Reshaping a minibinder against cytidine deaminase

The surface this binder covers is a mixed one, made up of helices, a stretch of β-strand and the loops around them. It belongs to a cytidine deaminase from Entomoplasmatales, and the sequence shown may be one domain of the protein.

Target sequence: MNLNKENVYIELKELRENAYTPYSNFRVSCVIYLKDGTKIKGVNVENAAYNPSICAERVALPQMIAQGYDKNDVELVALYTDSEGFGSPCGTCRQTLFELLFENQEVWVYNKNEFLGSFKVSDFLPLAFTNKNLNN

Starting binder, 92 residues: SEEQLRAIVEVARGLLPDLKIEEAEILTIEGVEVYVVRGRMLDEEGREIPVYEVDMVYNINGVREITPAIYMDIPYDEVLERVAEYIRRIQQ

A model of the two together, with the target as the first chain:
């Protein structure tokens, strides 16, 4: 699989059109690139309650498991949001990433305008732990 | 396959816990295997609406992909046409 930043961005932008966002009009897309070349895709799904919405990685990661893959099979996770600035996974989405991926799993993050950077899953955890008693 | 359909039904239950699943089926649309989970949910006003969780399983240039789409409050025939239009677009 030839994974470069431009091609991944094109895929994420094409995929965002499948998002169900009648309330916010704020699209999120996710592609899990597996080592065997398979792509598992997800988009966010808003519901009538608006909160809790189902984020794109919470669509894609359970599908990966359902297809018989696990975190050992993952090459890259790519995330897109409709933000103009930095858009990172929300708290619930960070938990799903942590539960279903290795802490050192590479995650590429994009917004409407550009590639924002390459992160590890563990990079999304420190904010949660700074607000919690670590000795529980 | 029927095994994959059962797995996809369990994915739909997890994604949409309030979904009252009525039917699940495997279709072929524009040459692509499409898994459709049909059910009903309540909207914010308490009305029952139709909901379709769709997973398209296809191969493009040797690359296997599984692509979701969720349609809420859209008639079944329109869902199938939207899926067909999406598939035609990605096959170009």
């Amino acid at each position: 699989m030839n994974l470069n930043k431009e091609n991944v961005y094109i895929e994420l932008k094409e995929l965002r059109e499948n998002a169900y966002t009648p309330y916010s009009n704020f699209r999120v897309s996710c592609v899990i690139y597996l080592k065997d070349g398979t792509k598992i895709k997800g988009v966010n799904v808003e519901n009538a309650a608006y909160n809790p919405s189902i984020c794109a990685e919470r669509v894609a990661l359970p599908q990966m498991i359902a297809q018989g893959y696990d975190k050992n099979d993952v090459e890259l996770v790519a995330l897109y949001t409709d933000s103009e600035g930095f858009g990172s996974p929300c708290g619930t989405c960070r938990q799903t990433l942590f539960e279903l991926l290795f802490e050192n799993q590479e995650v590429w993050v994009y917004n409407k305008n550009e590639f924002l950077g390459s992160f590890k899953v563990s990079d999304f955890l420190p904010l949660a732990f700074t607000n919690k008693n670590l000795n529980n | 396959s029927e095994e994959q359909l059962r797995a996809i039904v369990e994915v739909a239950r997890g994604l949409l816990p309030d979904l009252k699943i009525e039917e699940a089926e495997i279709l072929t649309i524009e040459g692509v295997e499409v898994y459709v989970v049909r059910g009903r949910m309540l909207d914010e006003e308490g009305r029952e609406i139709p909901v379709y969780e769709v997973d398209m399983v296809y191969n493009i240039n040797g690359v296997r992909e599984i692509t979701p789409a969720i349609y809420m409050d859209i008639p079944y025939d329109e869902v199938l046409e939207r899926v067909a239009e999406y598939i035609r677009r990605i096959q170009q």

None of these binders has been made or tested, so every structure and outcome is a prediction. The starting design has no reliably predicted position on the target. At each step a script mutates the best design so far, and the variant is compared with that design. Mutations are always in the binder, and they carry forward only when the variant comes out ahead.

1. Gln4Asn with Arg64His comes out behind in the prediction. The mutations shorten polar side chains in the binder's first helix and fourth strand. Neither the start nor the variant docks convincingly, so there are no dependable contacts to explain the difference.

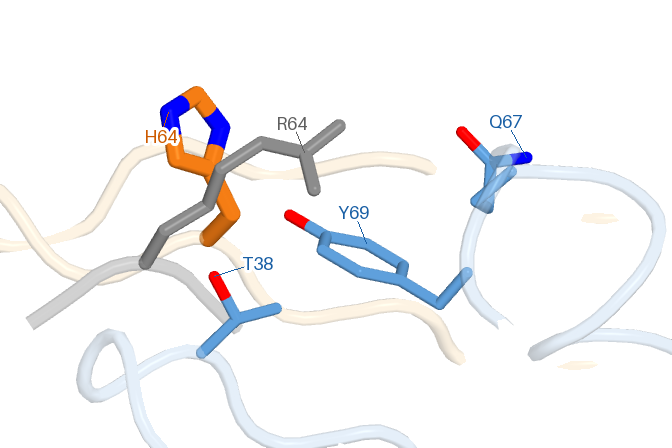
Arg64His near target Thr38, Gln67 and Tyr69, with the old side chain gray, the new one orange and target residues blue, as in all close-ups. The close-ups each come from a single predicted structure, whose polar contacts are dashed; the description keeps to bonds found in a majority of the models.

2. Leu16Phe with Ala69Gln comes out ahead, and both mutations are kept. The binder now settles into a credible pose. Its Phe16, in a loop, rests against target Ile54, while its Gln69, on the fourth strand, meets target Asn18. An aromatic ring suits a hydrophobic partner and an amide suits a polar one, so either could be responsible.

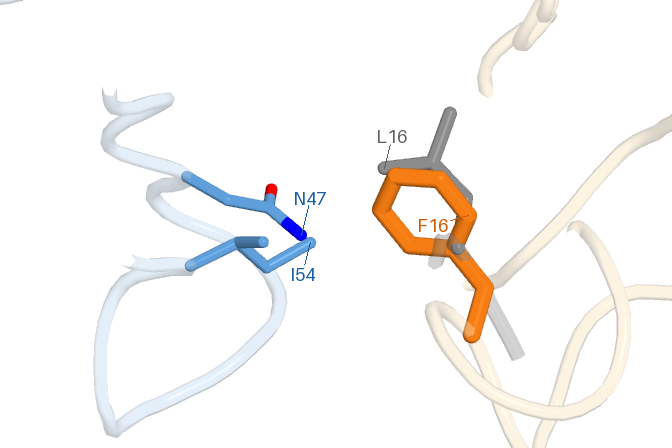
Leu16Phe with target Asn47 and Ile54.

3. Pro17Ser, Glu65Asp and Ile66Tyr together fall far behind, and the pose becomes uncertain. Binder Pro17 has no lasting contact to lose, but the other positions lie on the fourth strand. Binder Glu65 forms salt bridges with target Lys39 and Lys41, while binder Ile66 hydrogen-bonds to their backbone and packs against target Ile40, Gln63 and Gln67. A shorter acid may not reach, or a bulky tyrosine may crowd the paired strands.

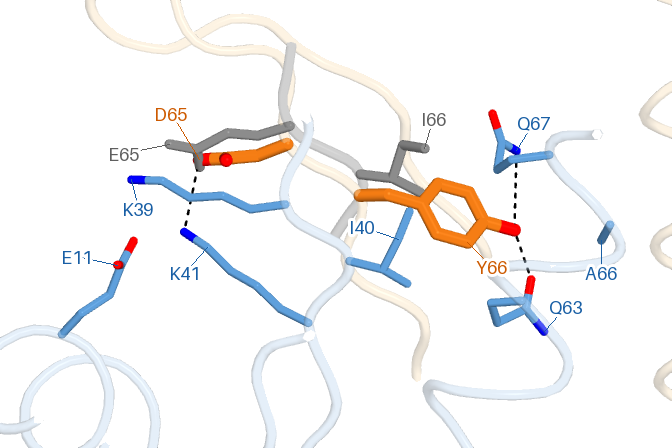
Ile66Tyr and Glu65Asp with target Glu11, Lys39, Ile40, Lys41, Gln63, Ala66 and Gln67.

4. Asp43Ile finishes about level with the best design so far. This second-strand residue leans on target Ala49 whether it is acidic or hydrophobic, which suggests that the contact does not need a charge.

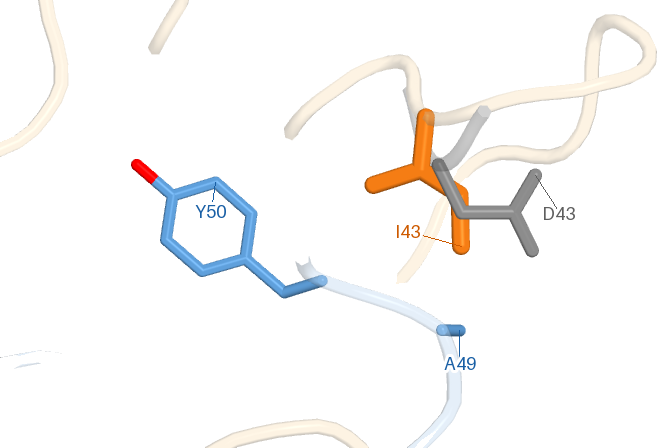
Asp43Ile with target Ala49 and Tyr50, the old binder laid onto the new pose.

5. Pro17Ser with Glu44Asp leaves the prediction essentially unchanged. Binder position 17 still has no stable partner. In another binder loop, Glu44 only brushes target Ala48, Ala49 and Asn51, whereas the shorter Asp44 sits against Ala49. The result points toward the strand mutations as the trouble in step 3.

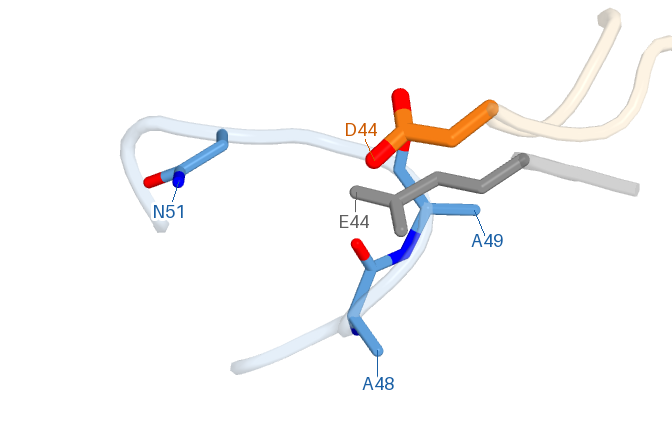
Glu44Asp with target Ala48, Ala49 and Asn51.

6. Gly14Asn, Asp43Leu and Val57Asn land far behind, with no trustworthy pose. The original contacts are modest: binder Gly14 in the first helix grazes target Arg58, Asp43 rests on target Ala49, and Val57 in the third strand grazes target Gln67. They do little to explain the loss, though a polar residue in place of valine might unsettle the binder's own fold.

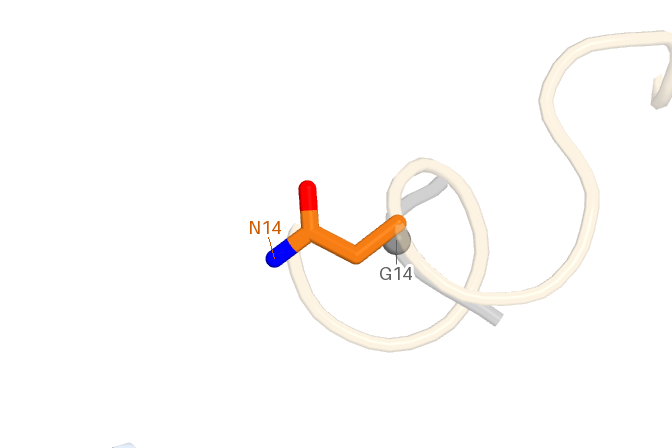
Gly14Asn, with the variant laid onto the earlier pose and no target residue close enough to draw.

7. Glu44Asp with Ile60Arg moves ahead and becomes the best design so far. Binder Asp44 packs against target Ala49 and makes a backbone-to-backbone hydrogen bond with it. On the third strand, Arg60 replaces an isoleucine that had no regular partner and forms a salt bridge with target Glu14, despite the like charge of target Lys41 nearby. Binder Gln69 also gains a hydrogen bond to the backbone of target Asn18, while binder Arg64 loses one to target Gln67. The level result in step 5 hints that the arginine matters, without isolating it.

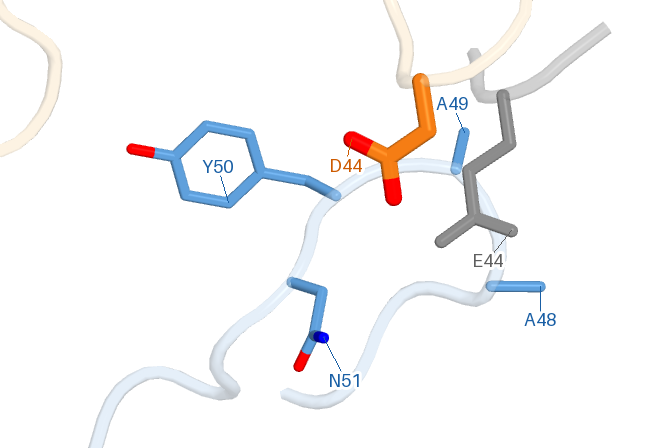
Glu44Asp with target Ala48, Ala49, Tyr50 and Asn51.

8. Arg64Ser with Ile70Phe comes out far behind and no longer docks reliably. Both sites are on the fourth strand. Binder Arg64 lies against target Thr38, pairs with the backbone of target Lys39 and hydrogen-bonds to target Tyr69, which serine is probably too short to reach. Binder Ile70 lightly touches target Val45, Ile54 and Val59, where a rigid ring may not fit.

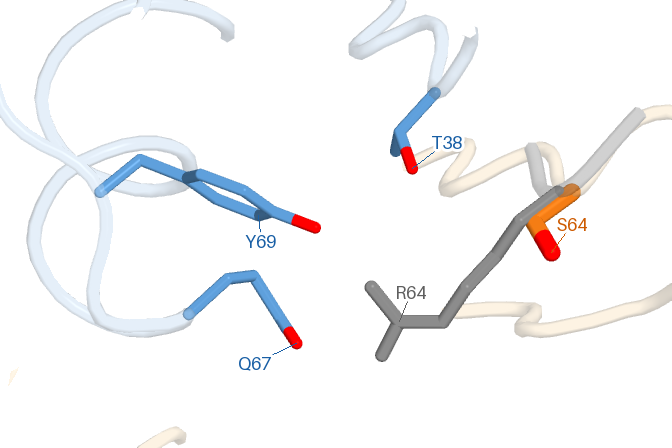
Arg64Ser with target Thr38, Gln67 and Tyr69.

9. Arg60Tyr, on its own, comes out behind. The salt bridge to target Glu14 disappears, and the tyrosine finds no consistent contact. The charge pair therefore seems worth more than relief from repulsion by target Lys41.

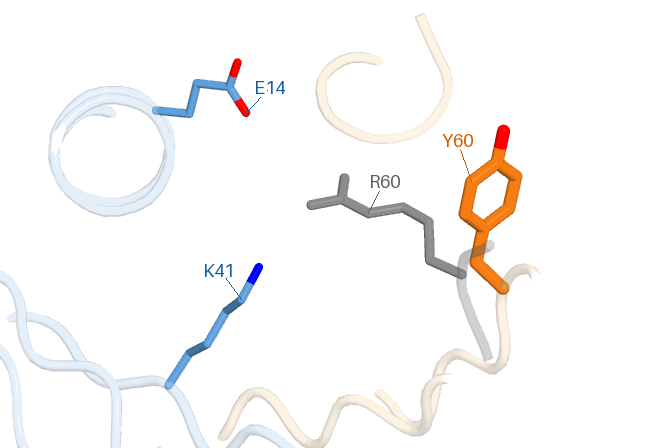
Arg60Tyr with target Glu14 and Lys41.

10. With Phe16Val and Asp44Ile, the design slips behind. Binder Phe16 covers target Tyr50 and Ile54, but the smaller valine holds neither. Binder Ile44 loses the backbone hydrogen bond to target Ala49 and only skims that loop. New contacts from binder Val11, Pro17 and Arg64 to target Ala66, Tyr50 and Gln67, respectively, apparently do not compensate.

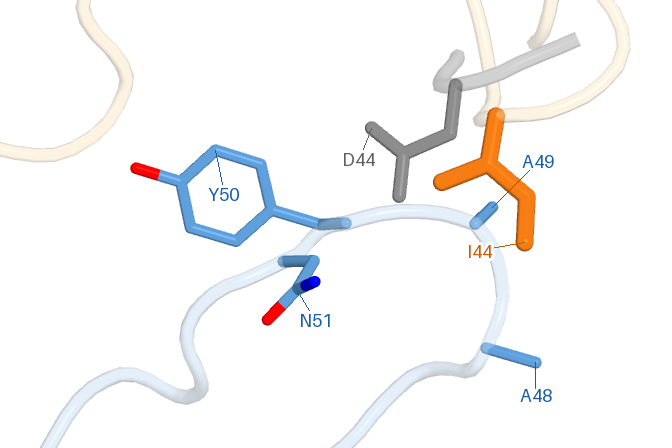
Asp44Ile with target Ala48, Ala49, Tyr50 and Asn51.

11. Ala7Lys with Tyr86Phe comes out roughly even. Position 7, in the binder's first helix, still touches target Ala66, and position 86, in its second, still touches target Asn18. The first site appears to have room for a long side chain, and the second seems not to need its hydroxyl.

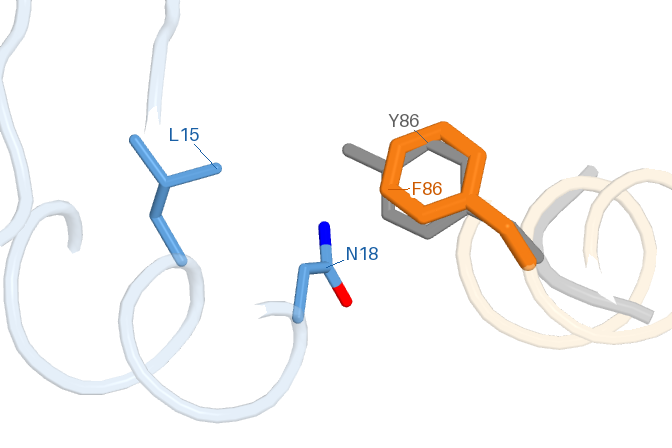
Tyr86Phe with target Leu15 and Asn18.

12. Gln4Leu, Glu65Met and Arg82Ser put the design far behind, without a dependable pose. Leucine cannot reproduce the hydrogen bond from binder Gln4 to target Gln67, and methionine cannot form salt bridges with target Lys39 and Lys41. Binder Arg82, in the second helix, has only a glancing contact with target Tyr20. Losing the acid is a plausible cause, even though it sits near the like-charged target Glu11, but the mutations cannot be separated.

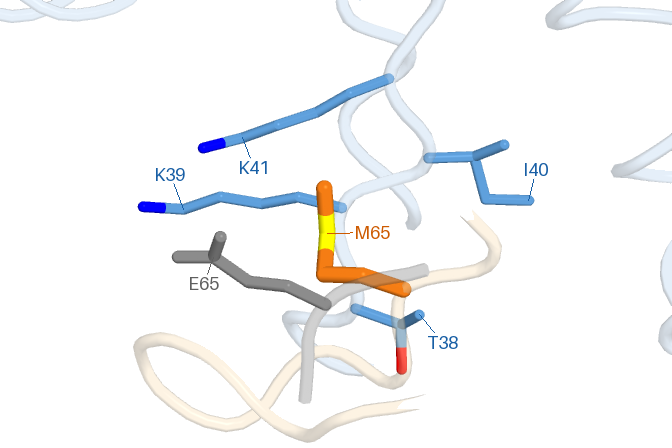
Glu65Met with target Thr38, Lys39, Ile40 and Lys41, the variant laid onto the earlier pose.

13. Ile66Gly alone drops far behind, and the predicted docking loses its certainty. Glycine could in principle keep the backbone hydrogen bonds to target Lys39 and Lys41, but it has no side chain to lay against target Ile40 and Gln67. Its flexibility probably also loosens the strand that presents those bonds.

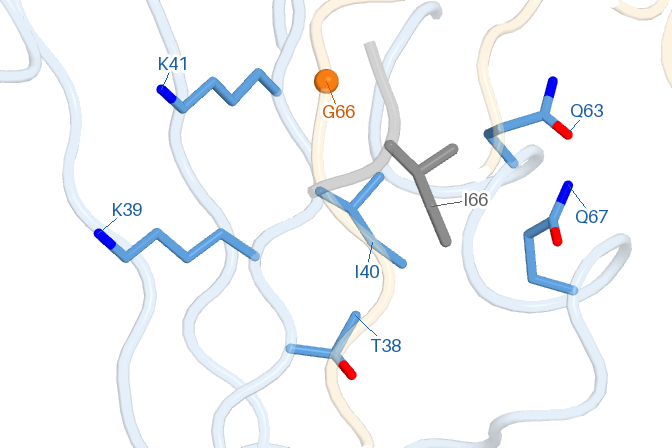
Ile66Gly with target Thr38, Lys39, Ile40, Lys41, Gln63 and Gln67, the variant laid onto the earlier pose.

14. Arg60Glu with Pro68Asn ends up far behind. Binder Glu60 gives up the salt bridge with target Glu14 and scarcely meets target Lys41. On the fourth strand, Pro68 packs against target Lys41, Val59 and Gln63; asparagine keeps only the packing on Val59 but adds a backbone hydrogen bond to Lys41. Binder Gln69 loses its bond to the backbone of target Asn18. Given step 9, the charge reversal probably accounts for part of the drop.

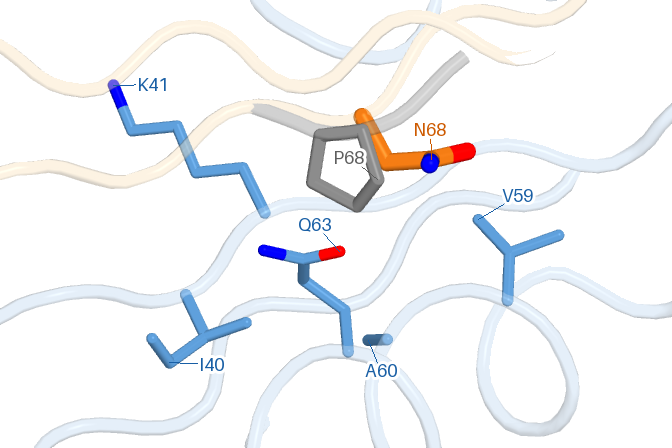
Pro68Asn with target Ile40, Lys41, Val59, Ala60 and Gln63.

15. Arg64His with Ile66Val also comes out far behind. Both binder residues keep their backbone pairing and packing partners, and binder Ile70 even gains packing on target Val45. The visible loss is the hydrogen bond from position 64 to target Tyr69, and valine offers less hydrophobic surface than isoleucine. These differences only partly explain so large a fall.

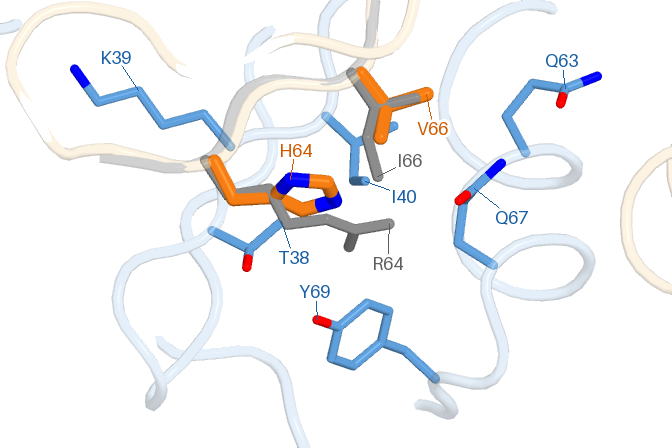
Ile66Val and Arg64His with target Thr38, Lys39, Ile40, Gln63, Gln67 and Tyr69.

16. For Arg64Tyr with Met72Lys, the prediction falls far behind and gives no clear pose. The binder loses the long, flexible arginine at one end of its fourth strand. At the other end, Met72 lies against target Asn47 and Tyr50 and hydrogen-bonds to Asn47 through its backbone. A charged lysine may be a poor fit there, although either mutation could be the cause.

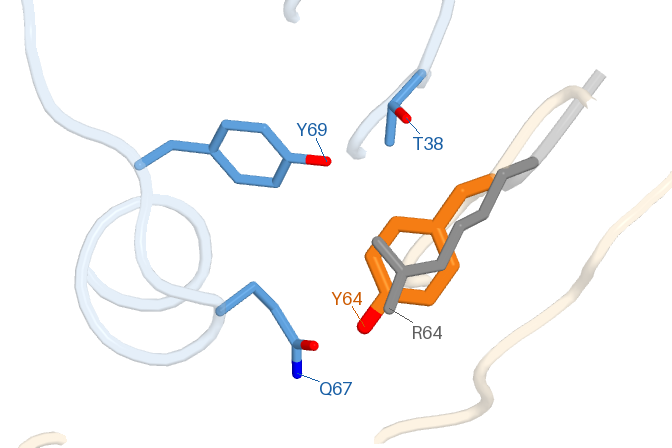
Arg64Tyr with target Thr38, Gln67 and Tyr69, the variant laid onto the earlier pose.

17. Arg82Leu finishes about level. Leucine rests more fully on target Tyr20 than arginine does, and binder Arg89 picks up a contact with target Glu17. Extra contact does not always improve the prediction, and Arg82 stays.

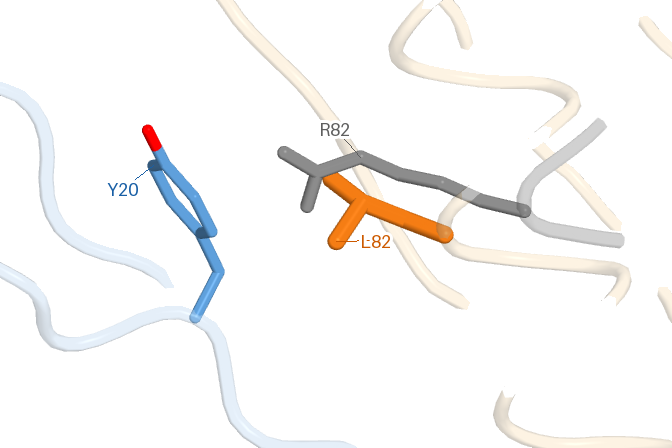
Arg82Leu with target Tyr20.

18. Pro68Ala comes out ahead and is retained. Unlike proline, alanine has a backbone NH, and it forms a backbone hydrogen bond with target Lys41 while still touching target Gln63. Binder Ile70 and Met72 now pack against target Val45, and the hydrogen bond from binder Gln69 shifts from the backbone of target Asn18 to its side chain. The likely benefit is longer strand pairing. Asparagine made the same backbone bond in step 14, but it is larger and came with Arg60Glu.

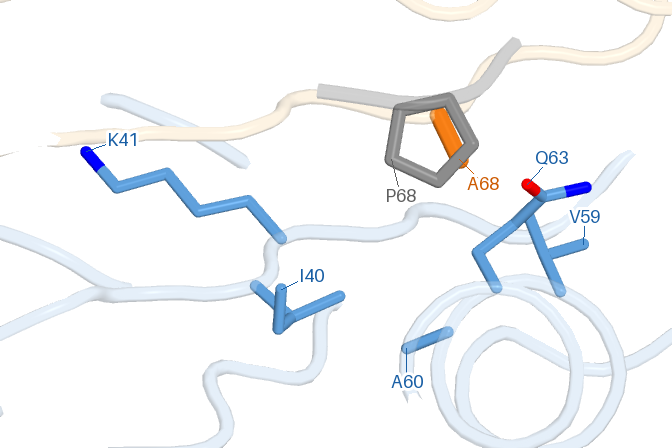
Pro68Ala with target Ile40, Lys41, Val59, Ala60 and Gln63.

19. Ala12Asn, Leu15Glu and Asp77Glu come out ahead and are all kept. In the binder's first helix, Leu15 only grazes target Tyr50 and Arg58, whereas Glu15 forms a salt bridge and a backbone hydrogen bond with Arg58 and packs against it and target Pro62. Binder Asn12 just brushes target Gln63, and position 77, in the second helix, remains without a steady partner. Binder Gln4 trades its hydrogen bond with target Gln67 for packing there and a bond to the backbone of target Ala66. Binder Val11 reaches target Ile65, while Phe16 leaves target Tyr50. The new charge pair is the most plausible source of the gain, though it is not tried alone.

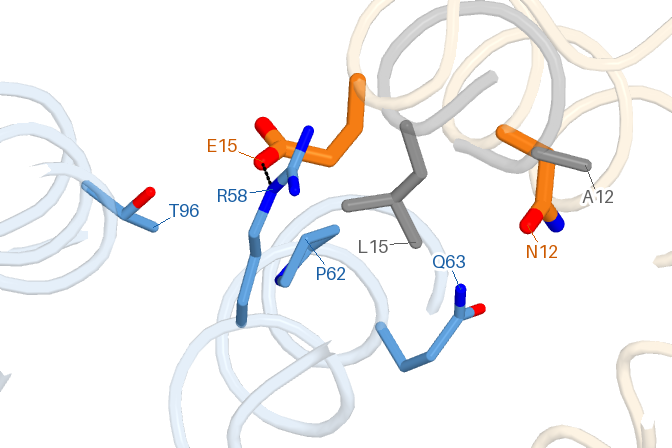
Leu15Glu and Ala12Asn with target Arg58, Pro62, Gln63 and Thr96, the old binder laid onto the new pose.

The best design overall carries Ala12Asn, Leu15Glu, Leu16Phe, Glu44Asp, Ile60Arg, Pro68Ala, Ala69Gln and Asp77Glu. It comes out far ahead of the start, with a confidently predicted interface.

Final sequence: SEEQLRAIVEVNRGEFPDLKIEEAEILTIEGVEVYVVRGRMLDDEGREIPVYEVDMVYNRNGVREITAQIYMDIPYEEVLERVAEYIRRIQQ

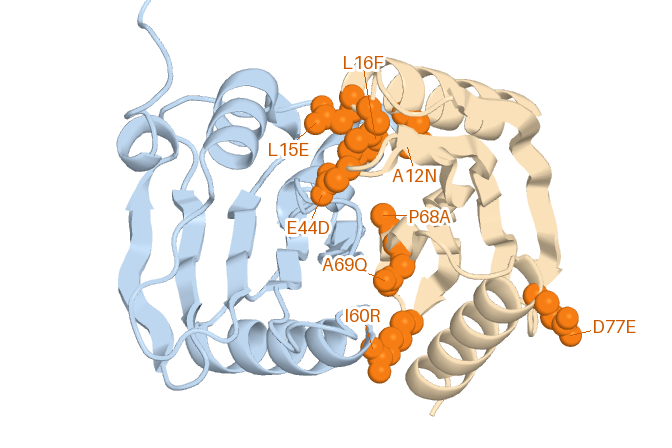
The whole final complex, with the target pale blue, the binder pale orange and side chains that differ from the start as orange spheres.

Above all, the predictions favor a binder strand that pairs with the target's backbone at Lys39 and Lys41. Along that strand, they favor a long arginine at binder position 64, a glutamate at 65 facing the two lysines, an isoleucine at 66 against target Ile40, and a small residue with a free backbone NH at 68. Further on, binder Gln69 hydrogen-bonds to target Asn18, while Ile70 and Met72 join Phe16 in covering the hydrophobic patch around target Val45 and Ile54.

Around this core, the predictions favor complementary charges, with binder Arg60 opposite target Glu14 and binder Glu15 opposite target Arg58, along with a short Asp44 beside target Ala49. Several of these preferences rest on mutations made together. Binder positions 7, 17, 43, 82 and 86 each tolerate at least one substitution. The changes to avoid are glycine at 66, proline at 68 and loss of the positive charge at 60, and probably also shrinking Phe16 or replacing Arg64 or Glu65.